Designing a small protein to bind a bacterial acyltransferase

The target is an acyltransferase from the Terrabacteria group, possibly a single domain of a larger protein. The starting binder, a miniprotein of 69 residues, lays its first helix against a helix near the target's C-terminus and runs a short strand beside the target's N-terminus. Nothing here is measured: all structures and binding effects are computational predictions.

Target sequence: MVIATGVNNPENYKDDWDSIVKNLPKGHHMILVTPYEGDKTKETYAIVEKAAAYMRELAEKTPYITIADWNQVAKEHPEIWAGTDQVHFGSESSTIEAGAKLYADTIATALQTAQDKPVKSK

Starting binder sequence: GSSFASELSPSERAVIRNIARSLAERLSEEDAFRLAGDAIIVDFAFGSSAAFVAELRRQLLELYRERNQ

Predicted starting complex, target first:
């Protein structure tokens, strides 16, 4: 099982995600965790939204990929972002536990969903 | 060797602890370690998937050891 998160090179996000998917070892399933940026004034906001959409598209087309849609969960829970850098919950101690639980539940739900799904064969 | 704990933020450690708890509540020990044994984390924002995976496996070991007392 491979869990892939983040956005390393925002201008090349499609090539980066294509490469990650291509390099998935045979016999593995991949979990894609969508990124989140809460600050709409940052240049990275638009890139993060595009990357999340691309990752959802990859998962829809690929049986051995499952989405953990943190982007969606984060948007539904503004309380974990109060006083934070809007990318990392828990930059304030009051949000660490709540954010960590939501993020972990998002990943754990995807892992449970993936248990009976196919792995990469070739 | 190097300590992976120094590469993880407080929020990252909290996430990993909660993932381990969520898996331990849902899965048998055999299934949880099978998933962790095959887990590879690619995290562009954190820069070190090895630290993430090592900590997840350590937390699962601790949780199941405590349960199997």
């Amino acid at each position: 099982m491979v869990i892939a998160t983040g956005v390393n090179n925002p201008e090349n996000y499609k090539d980066d995600w294509d490469s990650i998917v291509k390099n998935l070892p045979k016999g593995h399933h991949m979990i894609l965790v969508t990124p989140y940026e809460g600050d709409k004034t940052k240049e990275t906001y638009a890139i993060v939204e595009k990357a999340a959409a691309y990752m959802r598209e990859l998962a829809e087309k690929t049986p051995y990929i499952t989405i953990a849609d943190w982007n969606q969960v984060a948007k539904e829970h503004p309380e974990i972002w109060a006083g934070t850098d809007q990318v990392h919950f828990g930059s304030e101690s009051s949000t660490i536990e709540a954010g960590a639980k939501l993020y972990a539940d998002t990943i754990a739900t995807a892992l449970q969903t993936a248990q009976d799904k196919p792995v990469k064969s070739k | 060797g190097s300590s992976f704990a120094s590469e993880l933020s407080p929020s990252e450690r909290a996430v990993i602890r909660n993932i381990a708890r969520s898996l331990a509540e849902r899965l048998s020990e055999e299934d949880a370690f099978r998933l962790a044994g095959d887990a590879i984390i690619v995290d562009f924002a954190f820069g070190s998937s090895a630290a993430f995976v090592a900590e997840l496996r350590r937390q699962l070991l601790e949780l199941y050891r405590e349960r199997n007392q």

Would the binder mutation V42S make any difference to how the starting design binds? Prediction: no, essentially none. Val42, in the loop after the binder's strand, forms backbone hydrogen bonds with the target's Ile3 and Thr5 and packs against Ala4 and Ile20. Serine only grazes Ile3, and the binder's Phe44 loses packing too. These losses do not explain the even result. The starting design stays.

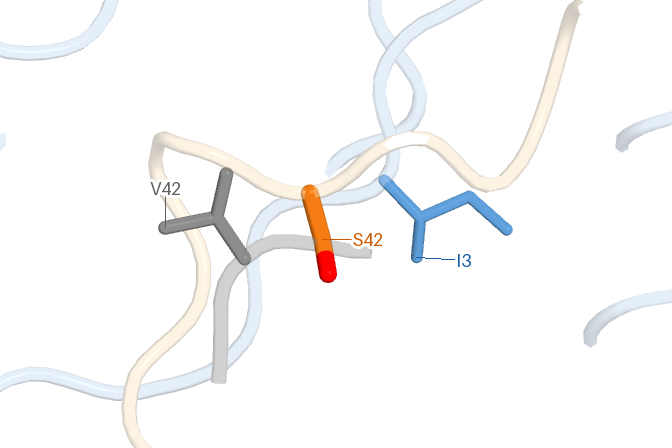
V42S near target Ile3, with the old binder laid onto the new pose, the old side chain gray, the new one orange and target residues blue. These views use one predicted model apiece and draw its polar contacts as dashes; the text counts only contacts that most of the models share.

Suppose I19Q is introduced into the binder's first helix. What happens to binding? Prediction: it likely improves. Ile19 packs against the target's Ala104 and Ile107. Glutamine keeps that packing, and its amide adds a hydrogen bond to the backbone of Ala104. The binder's Arg26 and Asp31 also gain hydrogen bonds to the target's Gln112 and Gln115, while its strand loses backbone bonds to the target's N-terminus, so the benefit may be spread out. This becomes the best design so far.

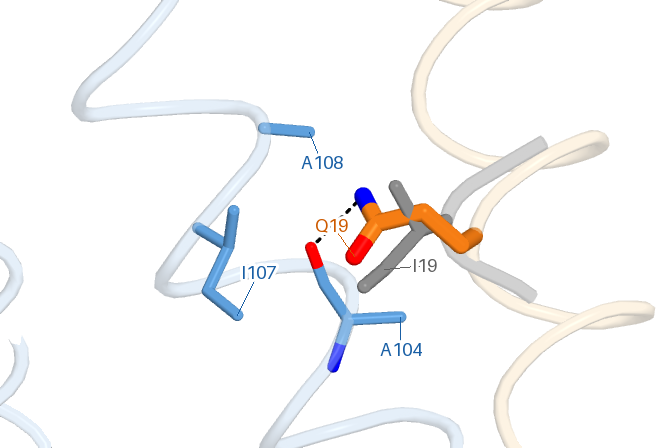
I19Q with target Ala104, Ile107 and Ala108.

Does a mutant with both L35A and A45M gain or lose affinity against the best design so far? Prediction: it gains affinity. In the binder's second helix, Leu35 packs against the target's Met1 and Leu111, whereas alanine reaches only Leu111. In the binder's loop, Ala45 scarcely meets the target's His88, but the longer, hydrophobic methionine rests on His88 and Phe89. The binder's Arg21 also switches its salt bridge from the target's Glu97 to Asp105. Neither mutation is tested alone, so neither can take the credit. Both are carried forward.

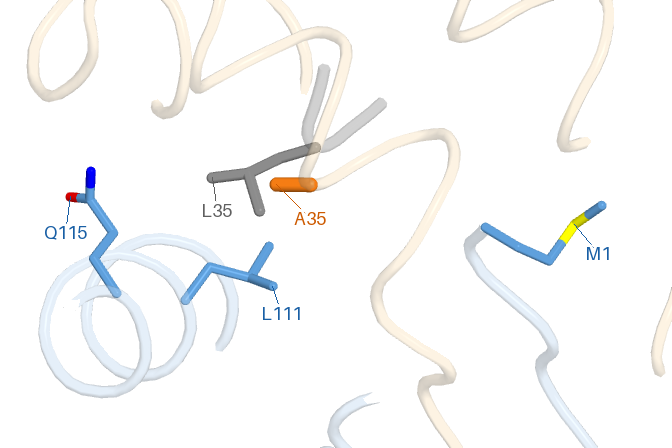
L35A with target Met1, Leu111 and Gln115.

Is the I40V mutant a stronger binder than the best design so far? Prediction: no, it is far weaker. Ile40, in the binder's strand, only brushes the target's Met1 and Ile3, yet with valine, one carbon smaller, the binder cannot be placed reliably. Such light contacts do not account for so large a loss. Ile40 stays.

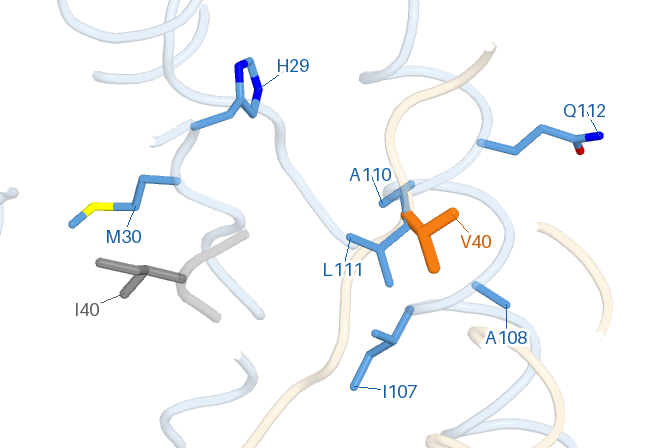
I40V laid onto the earlier design's pose, with target His29, Met30, Ile107 and Leu111 among the residues drawn.

How does the V42E mutant bind compared with the best design so far? Prediction: it binds more weakly. The binder's Val42 now sits lightly against the target's Ile3 and Thr5. Glutamate finds no lasting partner, and the binder's Arg21 loses its salt bridge to the target's Asp105. A negative charge may be unwelcome here. The mutation is dropped.

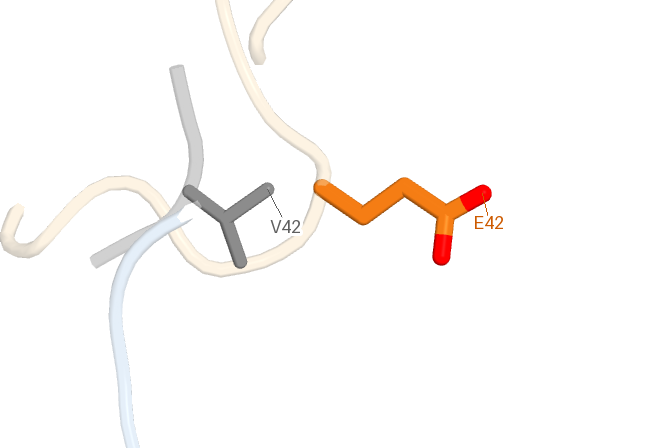
V42E with the old binder laid onto the new pose and no target residue close enough to draw.

Would D38R, in the binder's second helix, change how it binds? Prediction: yes, it binds more strongly. Asp38 makes only glancing contact with the target's Met1 and His28. Arg38 pairs its backbone with that of the target's His29, hydrogen-bonds to the backbones of Ala114 and Lys117, and packs against Val119. Arginine's long reach and hydrogen-bond donors plausibly suit the carbonyls exposed where the target's helix ends. Although the binder's Gln19 loses its hydrogen bond to Ala104, this is now the best design so far.

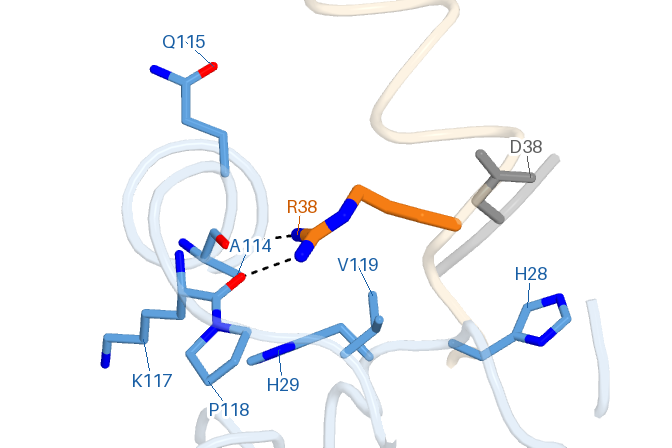
D38R with target His28, His29, Ala114, Lys117 and Val119 among the residues drawn.

Suppose the binder's first helix receives N18R. What becomes of binding? Prediction: it probably weakens greatly. Asn18 hydrogen-bonds to the target's Glu97 and packs against Ala100 and Lys101. Arginine keeps only Ala100, and the binder shifts, losing packing at its Val15 and the salt bridge from its Arg17 to Glu97. A long, positive side chain may fit poorly beside Lys101. Asn18 remains.

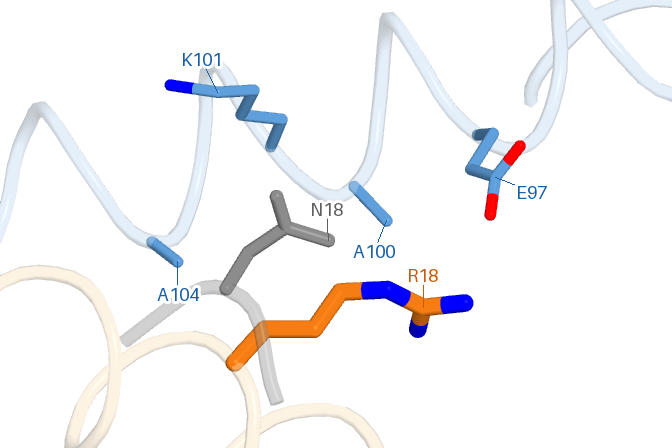
N18R with target Glu97, Ala100, Lys101 and Ala104.

Does L23K, further along that helix, raise or lower affinity? Prediction: it lowers affinity sharply. The binder's Leu23 packs against the target's Ala108 and Leu111, and with lysine no dependable binding arrangement emerges. The likely reason is the cost of burying a charge against a nonpolar patch. Leu23 is kept.

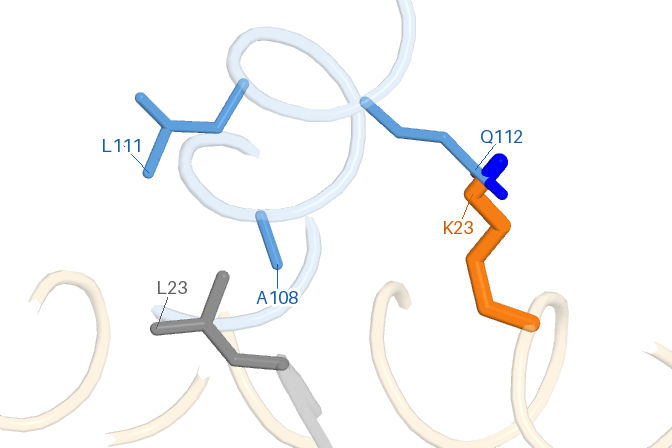
L23K laid onto the earlier design's pose, with target Ala108, Leu111 and Gln112.

Is the Q19A mutant stronger than the best design so far? Prediction: no, about equivalent. Here the binder's Gln19 packs against the target's Ala104 and Ile107, while alanine touches just Ala104. The binder's Arg17 and Asn18 lose their bonds to the target's Glu97, but its Arg26 and Arg38 gain hydrogen bonds, perhaps compensating. Glutamine therefore seems dispensable in this design, and its earlier advantage may owe something to removing the branched isoleucine. With no gain, Gln19 stays.

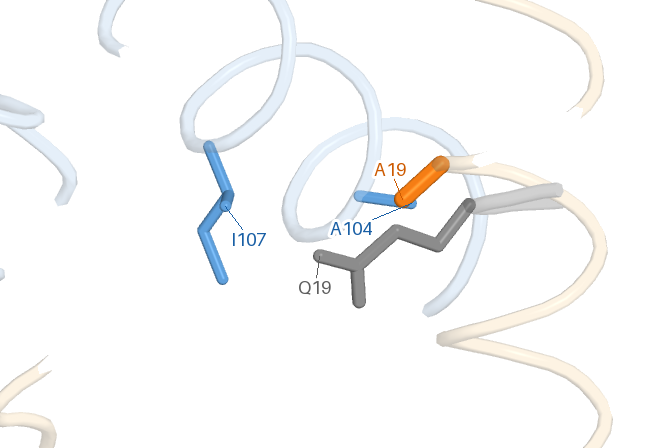
Q19A with target Ala104 and Ile107.

How does the R38T mutant compare with the best design so far? Prediction: it binds more weakly. The binder's Arg38 engages the target's His29, Ala114, Lys117 and Val119, but threonine holds on to none of them. Like the original aspartate, it is probably too short to reach the end of the target's helix. Arg38 is retained.

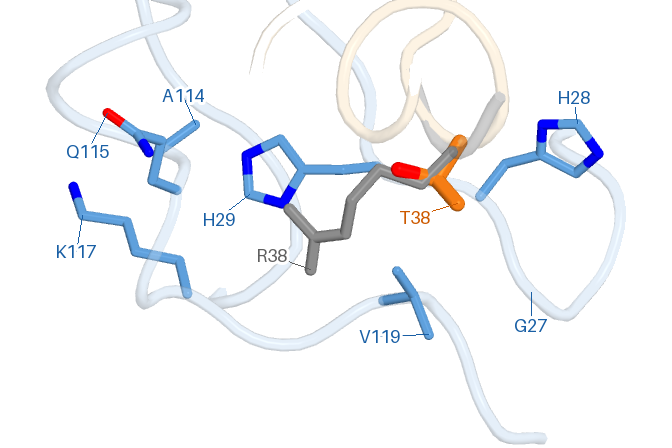
R38T with target His29, Ala114, Lys117 and Val119 among the residues drawn.

Would V15I and F46L together alter binding? Prediction: yes, the mutant binds far more weakly. Val15, in the binder's first helix, packs against the target's Phe89 and Ala100, and isoleucine adds Tyr103. Phe46, in the binder's loop, rests on the target's Phe89 and Tyr103, whereas leucine only skims Val2, Ala4 and Tyr103. Lost aromatic packing is a plausible cause, but crowding by isoleucine cannot be excluded. Neither mutation is kept.

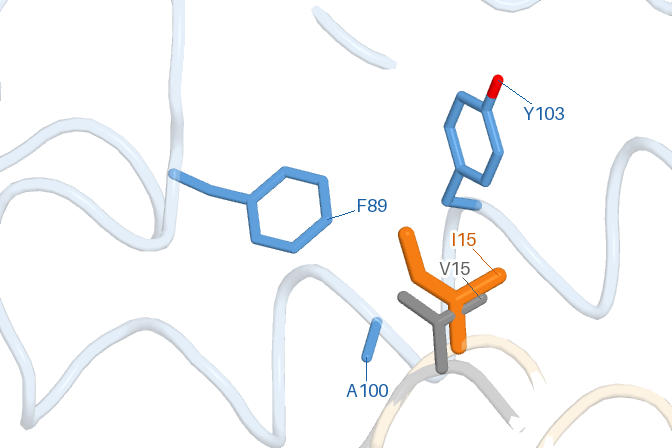
V15I with target Phe89, Ala100 and Tyr103.

Suppose L27H is made in the loop after the binder's first helix. What happens to binding? Prediction: it probably becomes much weaker. Leu27 packs against the target's Gln112. Histidine does too, and adds a hydrogen bond to Gln115, but the binder's neighboring Arg26 loses its salt bridge to Asp105 and its backbone hydrogen bond to Gln112. The new bond may come at the price of disturbing that neighbor. Leu27 stays.

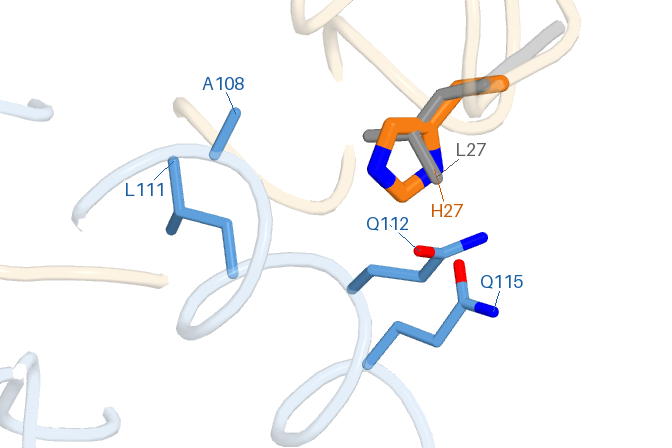
L27H with target Ala108, Leu111, Gln112 and Gln115.

Does the A14I mutant gain or lose affinity? Prediction: it loses affinity. Ala14, in the binder's first helix, lies lightly against the target's Ile96, Glu97 and Ala100, and isoleucine merely grazes Ile96 and Ala100. The binder's Gln19 and Ser22 gain contacts, but its Val15 loses packing and its Arg17 loses the salt bridge to Glu97. The added bulk may nudge this end of the helix away. Ala14 remains.

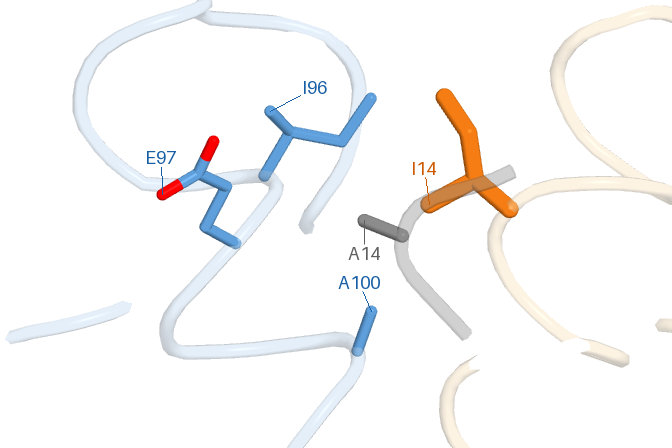
A14I with target Ile96, Glu97 and Ala100.

Does V42S, made this time in the best design so far, give a stronger binder? Prediction: yes, stronger. The binder's Val42 now has different neighbors, packing against the target's Trp17, Ile20, Met30 and Leu32 and forming backbone bonds with Ile31 and Val33. Serine keeps the packing on Trp17 and Leu32 and the backbone bond with Ile31, and adds a side-chain hydrogen bond to the Ile31 backbone. The binder's Gln19 also regains its bond to the target's Ala104. A small hydroxyl seems to suit this strand edge, which may explain why a mutation that made no difference earlier helps now. It is carried forward.

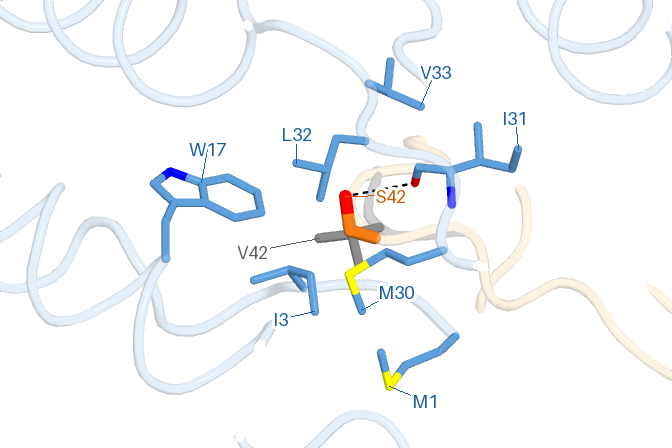
V42S with target Trp17, Ile31, Leu32 and Val33 among the residues drawn.

How does the A39V mutant bind relative to the best design so far? Prediction: far more weakly. Ala39, in the binder's strand, just touches the target's His29, Ile31 and Leu111. Valine makes no stable contact, and the binder shifts, its Ile40 pairing with the target's Ile3 and its Arg38 losing a backbone bond to His28. There may be too little room for a branched side chain. Ala39 is kept.

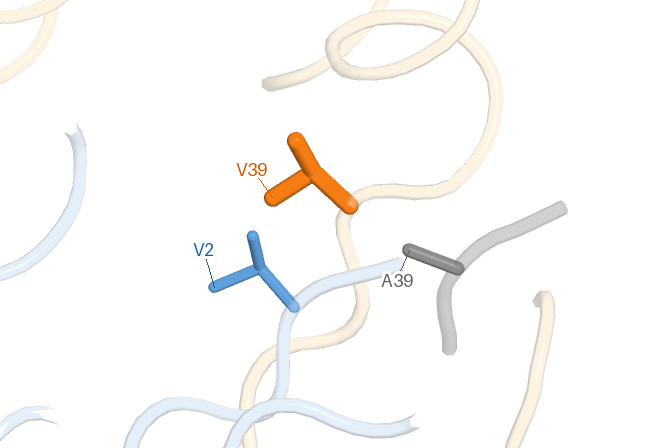
A39V near target Val2, with the old binder laid onto the new pose.

Would F44M and F46L, both in the binder's loop, change binding? Prediction: yes, it becomes far weaker. Phe44 packs against the target's Tyr103 and Ile107, and Phe46 against Phe89 and Tyr103. With methionine and leucine in their places, no trustworthy complex is modelled. Flat rings probably suit this aromatic patch better, though the two mutations cannot be judged separately. Both phenylalanines stay.

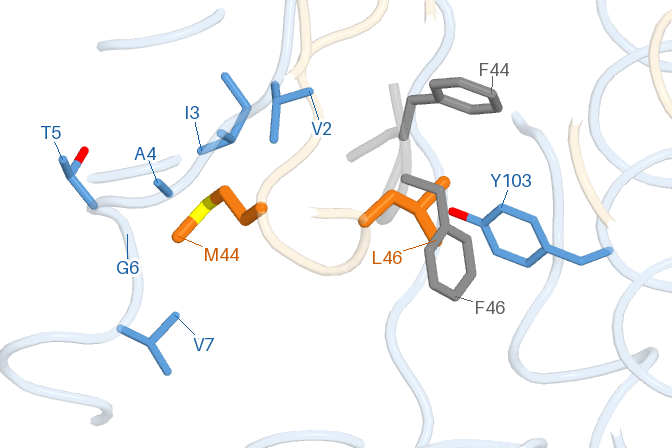
F44M and F46L laid onto the earlier design's pose, with target residues Val2 through Val7 and Tyr103.

Suppose S42D is introduced into the binder. What happens to binding? Prediction: it probably weakens severely. Ser42 packs against the target's Trp17 and Leu32 and hydrogen-bonds to the Ile31 backbone, whereas the aspartate mutant has no convincing position on the target. Aspartate normally cannot donate serine's hydrogen bond and would put a charge among nonpolar residues, consistent with glutamate's poor result. Ser42 remains.

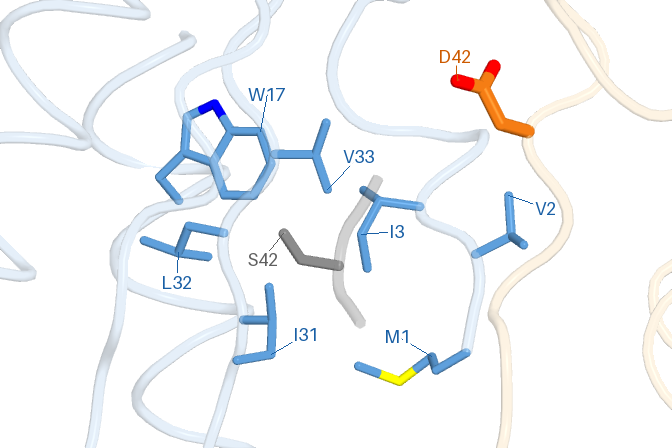
S42D laid onto the earlier design's pose, with target Trp17, Ile31, Leu32 and Val33 among the residues drawn.

The best design overall carries I19Q, L35A, D38R, V42S and A45M. It is predicted to bind far better than the starting design, with a confidently modelled interface.

Final binder sequence: GSSFASELSPSERAVIRNQARSLAERLSEEDAFRAAGRAIISDFMFGSSAAFVAELRRQLLELYRERNQ

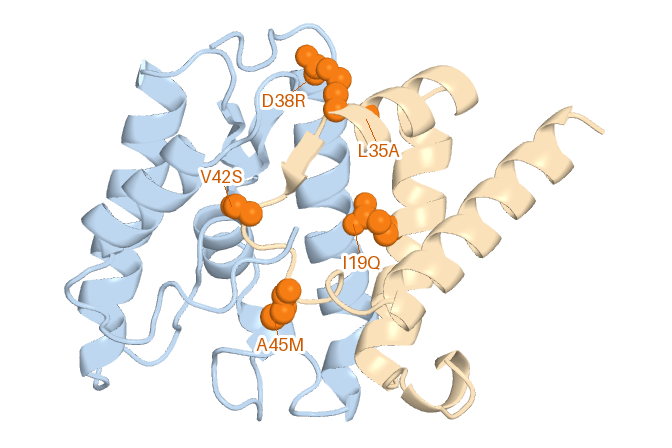
The final complex, with the target pale blue, the binder pale orange and side chains that differ from the start as orange spheres.

What does this target want from a binder? Along the binder's first helix, the predictions favor small Ala14, compact Asn18 facing the target's Glu97, and nonpolar Leu23 against Ala108, followed by Leu27 against Gln112. Binder position 19 accepts glutamine or alanine. The binder's Arg17, Arg21 and Arg26 form salt bridges with the target's Glu97 and Asp105, though none is tested by mutation.

Beside the target's strand from His29 to Val33, the predictions favor a long arginine at binder position 38, a small alanine at 39, isoleucine at 40 and a small, uncharged serine at 42. Beyond these, the binder's Phe44, Met45 and Phe46 cover the target's Phe89, Tyr103 and Ile107, although their individual contributions are unresolved.

The predictions argue against extra bulk at binder positions 14, 18 and 39, lysine at 23, histidine at 27, short side chains at 38, valine at 40 and a negative charge at 42. Both mutants that remove aromatic rings from the loop also fare much worse, so the predictions favor keeping those rings.